Biochemist: The target is CheY, a chemotaxis response regulator from a Nitrospirota bacterium, possibly just one domain of the protein.

Its sequence is: MARFMIVDDSIFQRKTLEKMIVQMGWEVVAEASNGREAVERYPNSKPDLVLMDLVMPEMEGIEAVEKILELDKSAKIVVVSSMGYDEIVNKAMSLGAKQFISKPVNLGHAANIIKTVLEEGI

The starting minibinder is: QEEDEDFLEEEIQEIYEDFEREIEKYAKFLSKRYSAEERREIMYEAKKEFEENLEELLEEIREEKEEQ

The predicted pose of the binder on its target:
């Protein structure tokens, strides 16, 4: 059963993603509303994949992506962004994020992207 | 029971307010890349998807409370 961390300052978005994860038979093991919480919670939660919003208060998602990958080079991070061609998405990908999901989240499309990323570790 | 209804109403209100903030954030991103005419069609389709996600989420929350 794949284990997920959701990082987004929006309760609406976190609950939307949680619903999809549970419907797919996956598990949410941690949630965070900002990058600092995500970095703090990552080591003990041991997720198989992190869903990371890039624009958040306090610590932006880019910094969180960088710090999580410093903690665990094998971390699988899928970023969530309003625009797939945004410079911030390109930056996250250059740091090692695996894919992105566009907002508004299409749940079927997002689930397919996530499946692909989970299967890459074969 | 009455406390459960108060918590449900507060949770739904918080989700709805946050949903509106997400739509506003999305519109702000679009304004940086598209003309007003271009944004109109994009925003129309995006709102439909945001609203569908919200409706499905709220329905699930109410069903879970009823099953308790």
């Amino acid at each position: 059963m794949a284990r997920f961390m959701i990082v987004d300052d929006s309760i609406f978005q976190r609950k939307t993603l949680e619903k999809m994860i549970v419907q797919m038979g996956w598990e949410v093991v941690a949630e965070a509303s900002n990058g600092r919480e995500a970095v703090e919670r990552y080591p003990n939660s041991k997720p198989d994949l992190v869903l990371m919003d890039l624009v958040m208060p306090e610590m932006e998602g880019i910094e969180a992506v960088e710090k999580i990958l410093e903690l665990d080079k094998s971390a699988k991070i899928v970023v969530v962004s309003s625009m797939g061609y945004d410079e911030i998405v390109n930056k996250a990908m250059s740091l090692g994020a695996k894919q992105f999901i566009s907002k508004p989240v299409n749940l079927g499309h997002a689930a397919n992207i996530i499946k692909t990323v989970l299967e890459e570790g074969i | 029971q009455e406390e459960d209804e108060d918590f449900l109403e507060e949770e739904i209100q918080e989700i709805y307010e946050d949903f509106e903030r997400e739509i506003e954030k999305y519109a702000k991103f679009l304004s940086k890349r598209y003309s007003a005419e271009e944004r109109r069609e994009i925003m129309y389709e995006a709102k439909k998807e945001f609203e569908e996600n919200l409706e499905e989420l709220l329905e699930e929350i109410r069903e879970e409370k009823e099953e308790q």

How does it sit?

Structural biologist: Two helices lie against the target. The binder's Ile15, Phe19, Phe50, Asn53 and Leu54 gather around the target's Phe12, while its Tyr26, Ala46, Glu49 and Phe50 meet the target's loop at Pro104. Salt bridges link the binder to the target's Asp9, Lys15, Lys19 and Lys103.

None of these binders has been made or assayed, so every structure and outcome here is computed. Each trial is compared with the baseline, the best design up to that point.

Biochemist: What happens with aspartate in place of the binder's Glu11, on the first helix?

Structural biologist: Predicted binding is reduced. Glu11 forms a salt bridge with the target's Lys15, whereas aspartate only grazes the target's Phe12. The binder shifts, losing some packing against the target's Ile11, Gln13 and Ser82. The charge is the same, so the shorter reach is the likely problem. Glu11 stays.

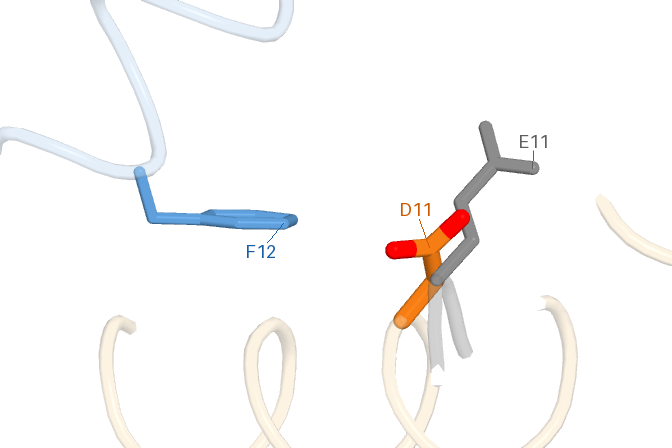
Aspartate in place of Glu11 near the target's Phe12, with the old binder overlaid on the new pose (old side chain gray, new orange, target residues blue). The close-ups each come from a single predicted structure, whose polar contacts are dashed; only those that persist from model to model count as bonds in the text.

Biochemist: And glutamine in place of Glu56, on the second helix?

Structural biologist: Predicted binding is essentially unchanged. The salt bridge to the target's Lys19 becomes a hydrogen bond, so a neutral polar partner seems to serve about as well. The baseline keeps Glu56.

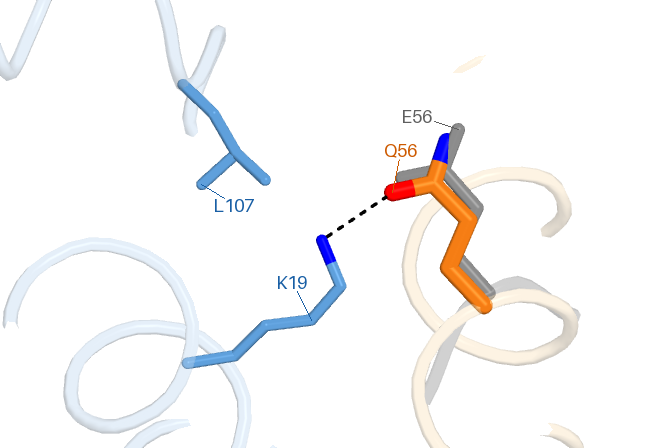
Glutamine in place of Glu56, with the target's Lys19 and Leu107.

Biochemist: What about lysine in place of Arg33, late in the first helix?

Structural biologist: The calculation has no real preference. Arginine only brushes the target's Met83, and lysine finds no lasting partner, so there is probably little to lose here. The binder's Glu22 also slips off the target's Gln13. Arg33 stays.

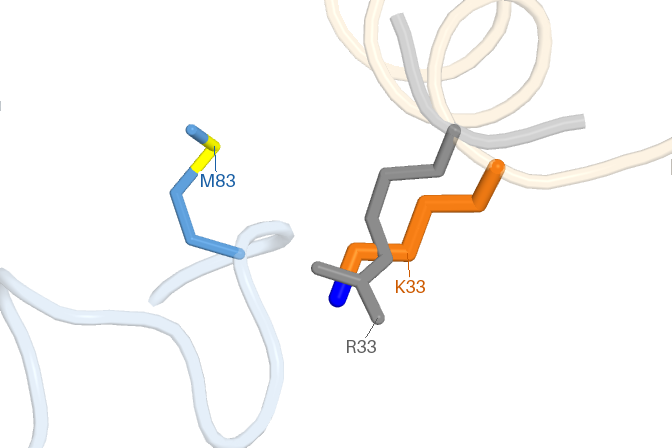
Lysine in place of Arg33, near the target's Met83.

Biochemist: What does methionine in place of Phe19 do?

Structural biologist: That design is predicted to bind better, and it becomes the baseline. Both side chains pack from the first helix against the target's Phe12, so the contacts alone don't explain the gain. Flexible methionine may fit around that ring more easily.

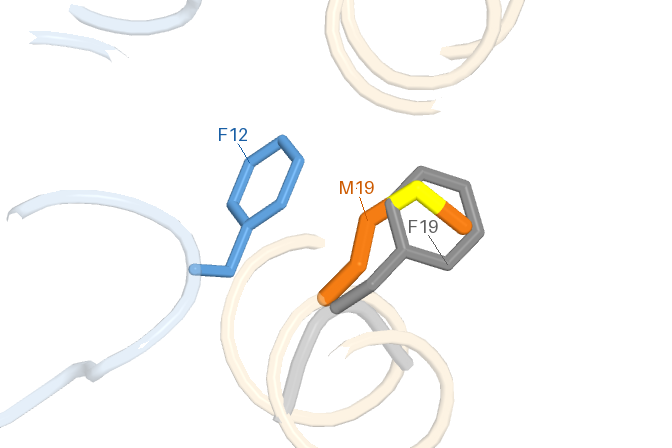
Methionine in place of Phe19, beside the target's Phe12.

Biochemist: Suppose we combine asparagine in place of Ile15, arginine in place of Ala46 and glutamine in place of Leu54.

Structural biologist: The set is strongly disfavored by the calculation and is dropped. No reliable binding arrangement emerges. In the baseline, Ile15 and Leu54 cover the target's Phe12, and Ala46 rests on its Pro104. Making these hydrophobic contacts polar plausibly spoils the fit, though no single edit can be blamed.

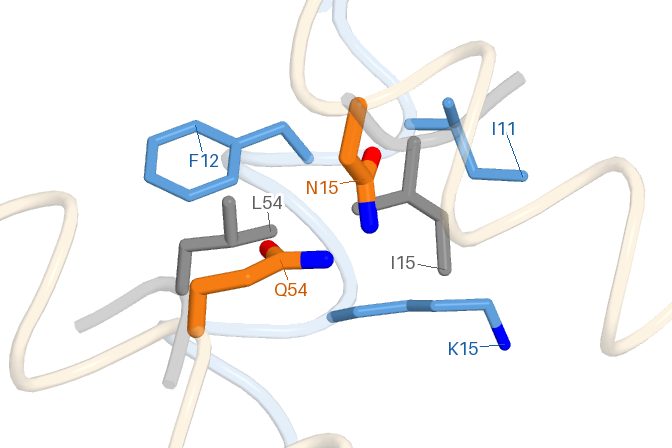
Asparagine in place of Ile15 and glutamine in place of Leu54, overlaid on the earlier pose with the target's Ile11, Phe12 and Lys15.

Biochemist: How about glutamine in place of Glu22, midway along the first helix?

Structural biologist: Predicted binding is improved, and Gln22 joins the baseline. Glutamate makes a salt bridge with the target's Lys103, but also sits near the target's negatively charged Asp8 and Asp9. Glutamine gives up the bridge and packing on the target's Gln13, while staying against its Ser10. Relief from repulsion probably outweighs those losses.

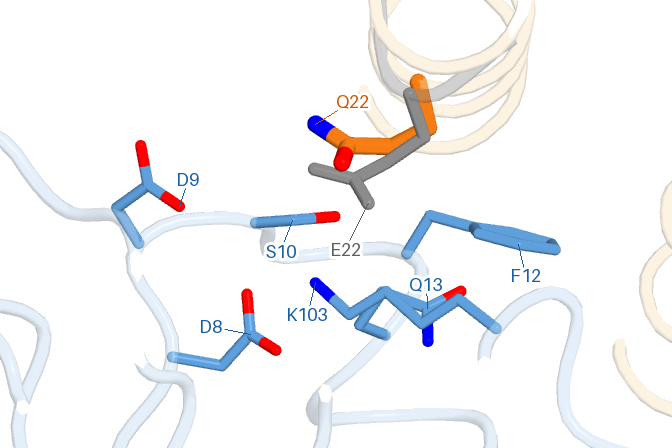
Glutamine in place of Glu22, with the target's Asp8, Asp9, Ser10, Gln13 and Lys103.

Biochemist: And serine in place of Asp18?

Structural biologist: Predicted binding is about the same. Serine packs less extensively but keeps the hydrogen bonds to the target's Ser10 and the backbone of its Ile11 and Phe12. The binder's Gln22 also gains one to the target's Lys103. Hydrogen bonding appears to matter more here than charge. The baseline retains Asp18.

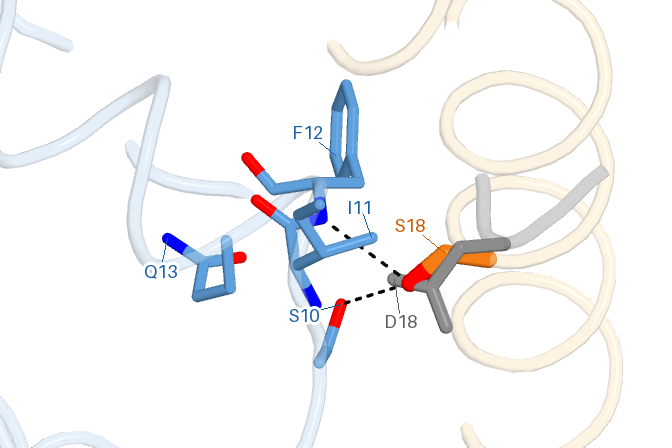
Serine in place of Asp18, with the target's Ser10, Ile11, Phe12 and Gln13.

Biochemist: What about phenylalanine in place of Leu57, on the second helix?

Structural biologist: It is predicted to bind far worse, and the model cannot place the binder with confidence. Leucine lies against the target's Lys15 and Lys19, where a rigid ring may be too bulky. Leu57 stays.

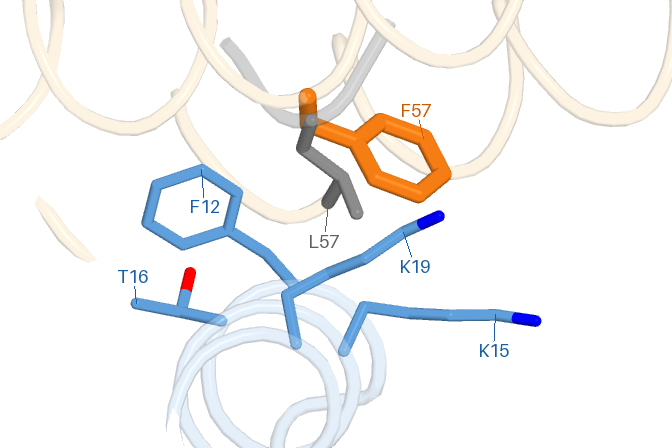
Phenylalanine in place of Leu57, with the target's Phe12, Lys15, Thr16 and Lys19.

Biochemist: And tyrosine in place of Phe29?

Structural biologist: Predicted binding is effectively unchanged. Either ring rests on the target's Ser82 and Met83, and the added hydroxyl finds no hydrogen-bond partner on the target. The baseline keeps Phe29.

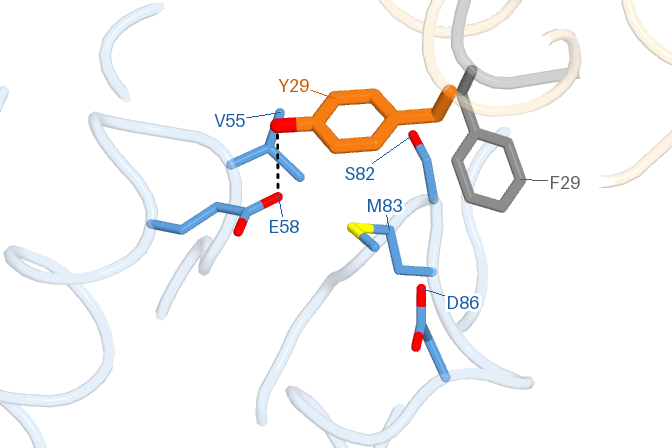
Tyrosine in place of Phe29, near the target's Ser82 and Met83.

Biochemist: Take leucine in place of Glu11, leucine in place of Ile15, alanine in place of Lys25 and serine in place of Glu49.

Structural biologist: Predicted binding is sharply reduced, with no dependable pose, so none is kept. The edits remove the charges that pair Glu11 with the target's Lys15 and Lys25 with its Asp9. They also reshape a contact with the target's Phe12 and shorten the side chain meeting its Pro104 and Asn106. Their separate costs are unknown.

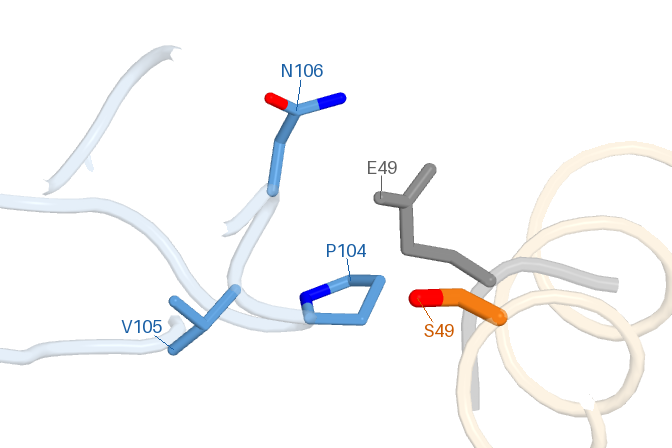
Serine in place of Glu49, overlaid on the earlier pose with the target's Pro104, Val105 and Asn106.

Biochemist: What of histidine in place of Gln22, aspartate in place of Tyr26, tyrosine in place of Phe50 and leucine in place of Asn53?

Structural biologist: This design is predicted to bind much worse and is set aside. His22 hydrogen-bonds to the target's Lys103, and Tyr50 keeps the old ring's packing. But Asp26 trades packing on the target's Ser82 and Pro104 for a hydrogen bond to Ser82, and Leu53 cannot hydrogen-bond to the target's Val105 backbone. The binder's Phe29 also leaves the target's Ser82 and Met83 for Val55. Any of these losses could contribute.

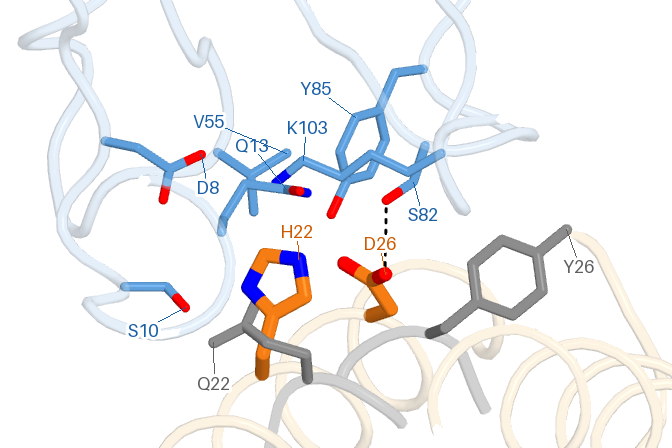
Histidine in place of Gln22 and aspartate in place of Tyr26, with the target's Ser10, Ser82 and Lys103.

Biochemist: How about lysine in place of Tyr26, tyrosine in place of Phe29, isoleucine in place of Leu57 and aspartate in place of Glu60?

Structural biologist: The combination is favored by the calculation and becomes the baseline. Lys26 replaces ring packing with hydrogen bonds to the target's Ser102 and the backbone of its Ser82 and Lys103, as suits an amino group among oxygen atoms. Tyr29 hydrogen-bonds to the target's Gly84 backbone. Ile57 keeps the target's Lys15 and exchanges Lys19 for Phe12 and Thr16, while Asp60 forms a salt bridge with that Lys19, which Glu60 only packs against. The binder's Lys25 loses its bridge to the target's Asp9. Credit belongs to the group, and Tyr29 alone makes no clear difference in its earlier trial.

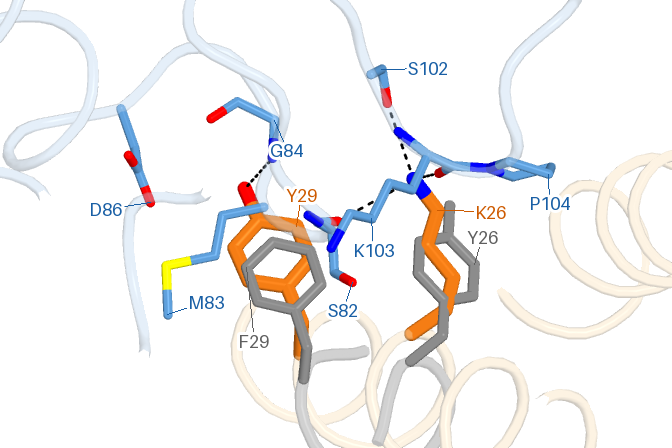
Lysine in place of Tyr26 and tyrosine in place of Phe29, with the target's Ser82, Gly84, Ser102 and Lys103.

Biochemist: Then threonine in place of Ile57?

Structural biologist: Predicted binding is greatly reduced. Threonine still touches the target's Lys15 but loses its Phe12 and Thr16. It branches like isoleucine, yet is smaller and more polar. Together with the phenylalanine result, this suggests the site needs a medium-sized aliphatic side chain. Ile57 stays.

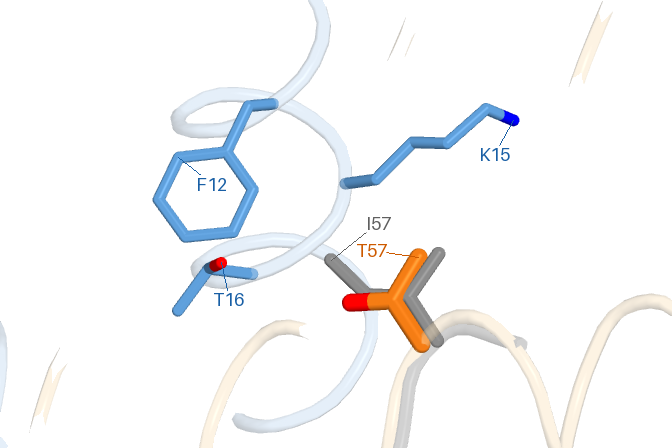
Threonine in place of Ile57, with the target's Phe12, Lys15 and Thr16.

Biochemist: And glutamate in place of Phe50, on the second helix?

Structural biologist: It is predicted to bind worse. Glutamate still touches the target's Phe12 and Pro104 and hydrogen-bonds to its Gln13, but loses packing on its Lys103. The binder's Gln22 loses its own bond to Gln13. Burying a charge between nonpolar rings probably costs more than the new contacts return. Phe50 stays.

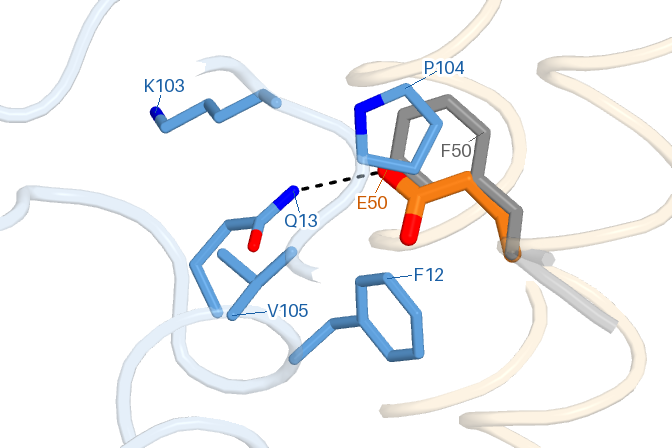
Glutamate in place of Phe50, with the target's Phe12, Gln13, Lys103 and Pro104.

Biochemist: What about glycine in place of Glu11, aspartate in place of Glu49, valine in place of Phe50 and lysine in place of Leu54?

Structural biologist: These edits are heavily disfavored by the calculation, leaving no trustworthy pose, and the baseline stands. Glycine cannot reach the target's Lys15 and tends to loosen helices. Aspartate and valine offer less to the target's Pro104, and lysine brings charge toward its Phe12. The trial cannot separate these possible causes.

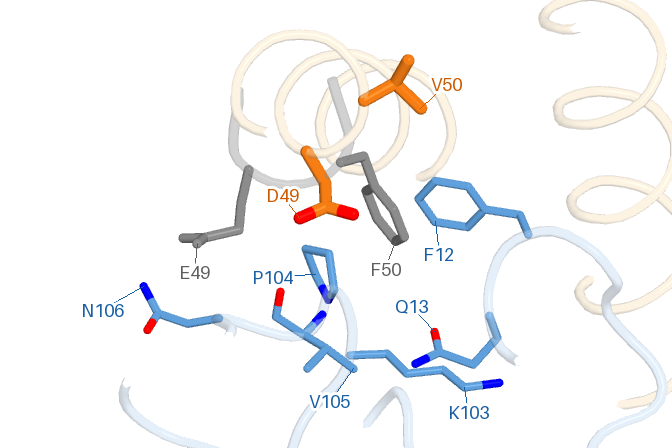
Aspartate in place of Glu49 and valine in place of Phe50, with the target's Phe12, Pro104 and Asn106.

Biochemist: And tyrosine in place of Asn53?

Structural biologist: Predicted binding is severely reduced, and the binder's placement becomes uncertain. Asparagine fits against the target's Phe12 and Thr16 while hydrogen-bonding to its Val105 backbone. A large ring probably cannot fit there and preserve that bond. Asn53 stays.

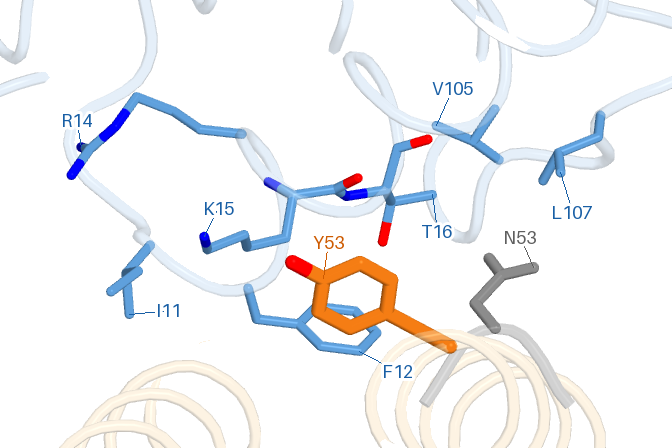
Tyrosine in place of Asn53, overlaid on the earlier pose with the target's Phe12, Thr16 and Val105.

Biochemist: What happens with tyrosine in place of Glu11, serine in place of Asp18 and isoleucine in place of Glu49?

Structural biologist: Predicted binding is improved, and all three enter the baseline. Tyr11 exchanges the salt bridge to the target's Lys15 for a hydrogen bond and adds packing on its Ile11. Ser18 preserves aspartate's hydrogen bonds. Ile49 gives up the target's Asn106 but stays against its Pro104, a natural partner for a nonpolar side chain. The binder's Lys25 regains its bridge to the target's Asp9, and Gln22 switches its hydrogen bond from the target's Gln13 to Lys103. Serine alone is neutral in an earlier baseline, but no edit's share is isolated here.

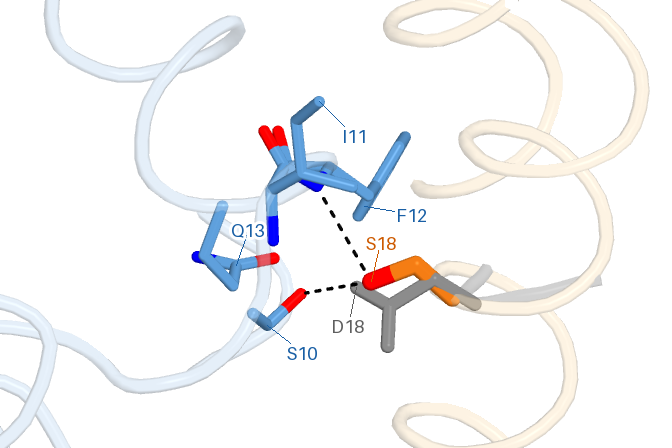
Serine in place of Asp18, beside the target's Ser10, Ile11 and Phe12.

Biochemist: Which design comes out best overall?

Structural biologist: That one. It has a confidently modelled interface and is predicted to bind far better than the start.

Its sequence is: QEEDEDFLEEYIQEIYESMERQIEKKAKYLSKRYSAEERREIMYEAKKIFEENLEEILEDIREEKEEQ

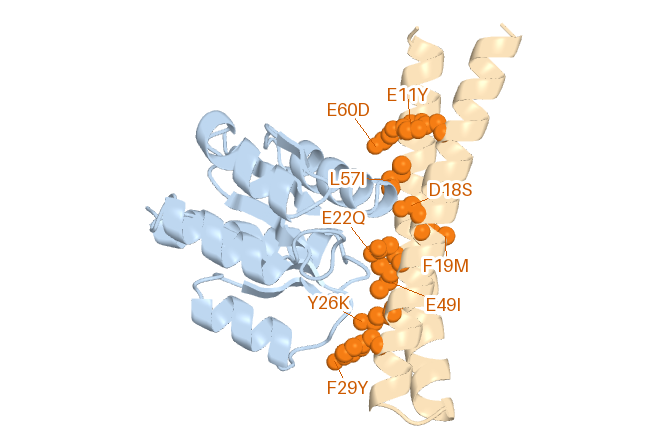
The whole final complex, with the target pale blue, the binder pale orange and side chains that differ from the start as orange spheres.

Biochemist: So what does this target want from a binder?

Structural biologist: The predictions favor a close, mostly hydrophobic fit around the target's Phe12 and Pro104. On the binder, that means methionine at 19, phenylalanine at 50 and a medium aliphatic residue at 57, supported by Ile15, Ala46 and Leu54.

They also favor polar groups that meet the target's backbone, such as serine or aspartate at binder position 18 and asparagine at 53, along with neutral glutamine at 22 near the target's aspartates. Position 11 seems to need enough reach for the target's Lys15. The binder's Tyr11, Lys26, Tyr29, Ile49 and Asp60 are favored only as parts of combinations, while positions 33 and 56 tolerate the conservative edits tried.

On the binder, the predictions argue against negative charge at 22 or 50, aspartate at 11, large rings at 53 or 57, and a small polar residue at 57.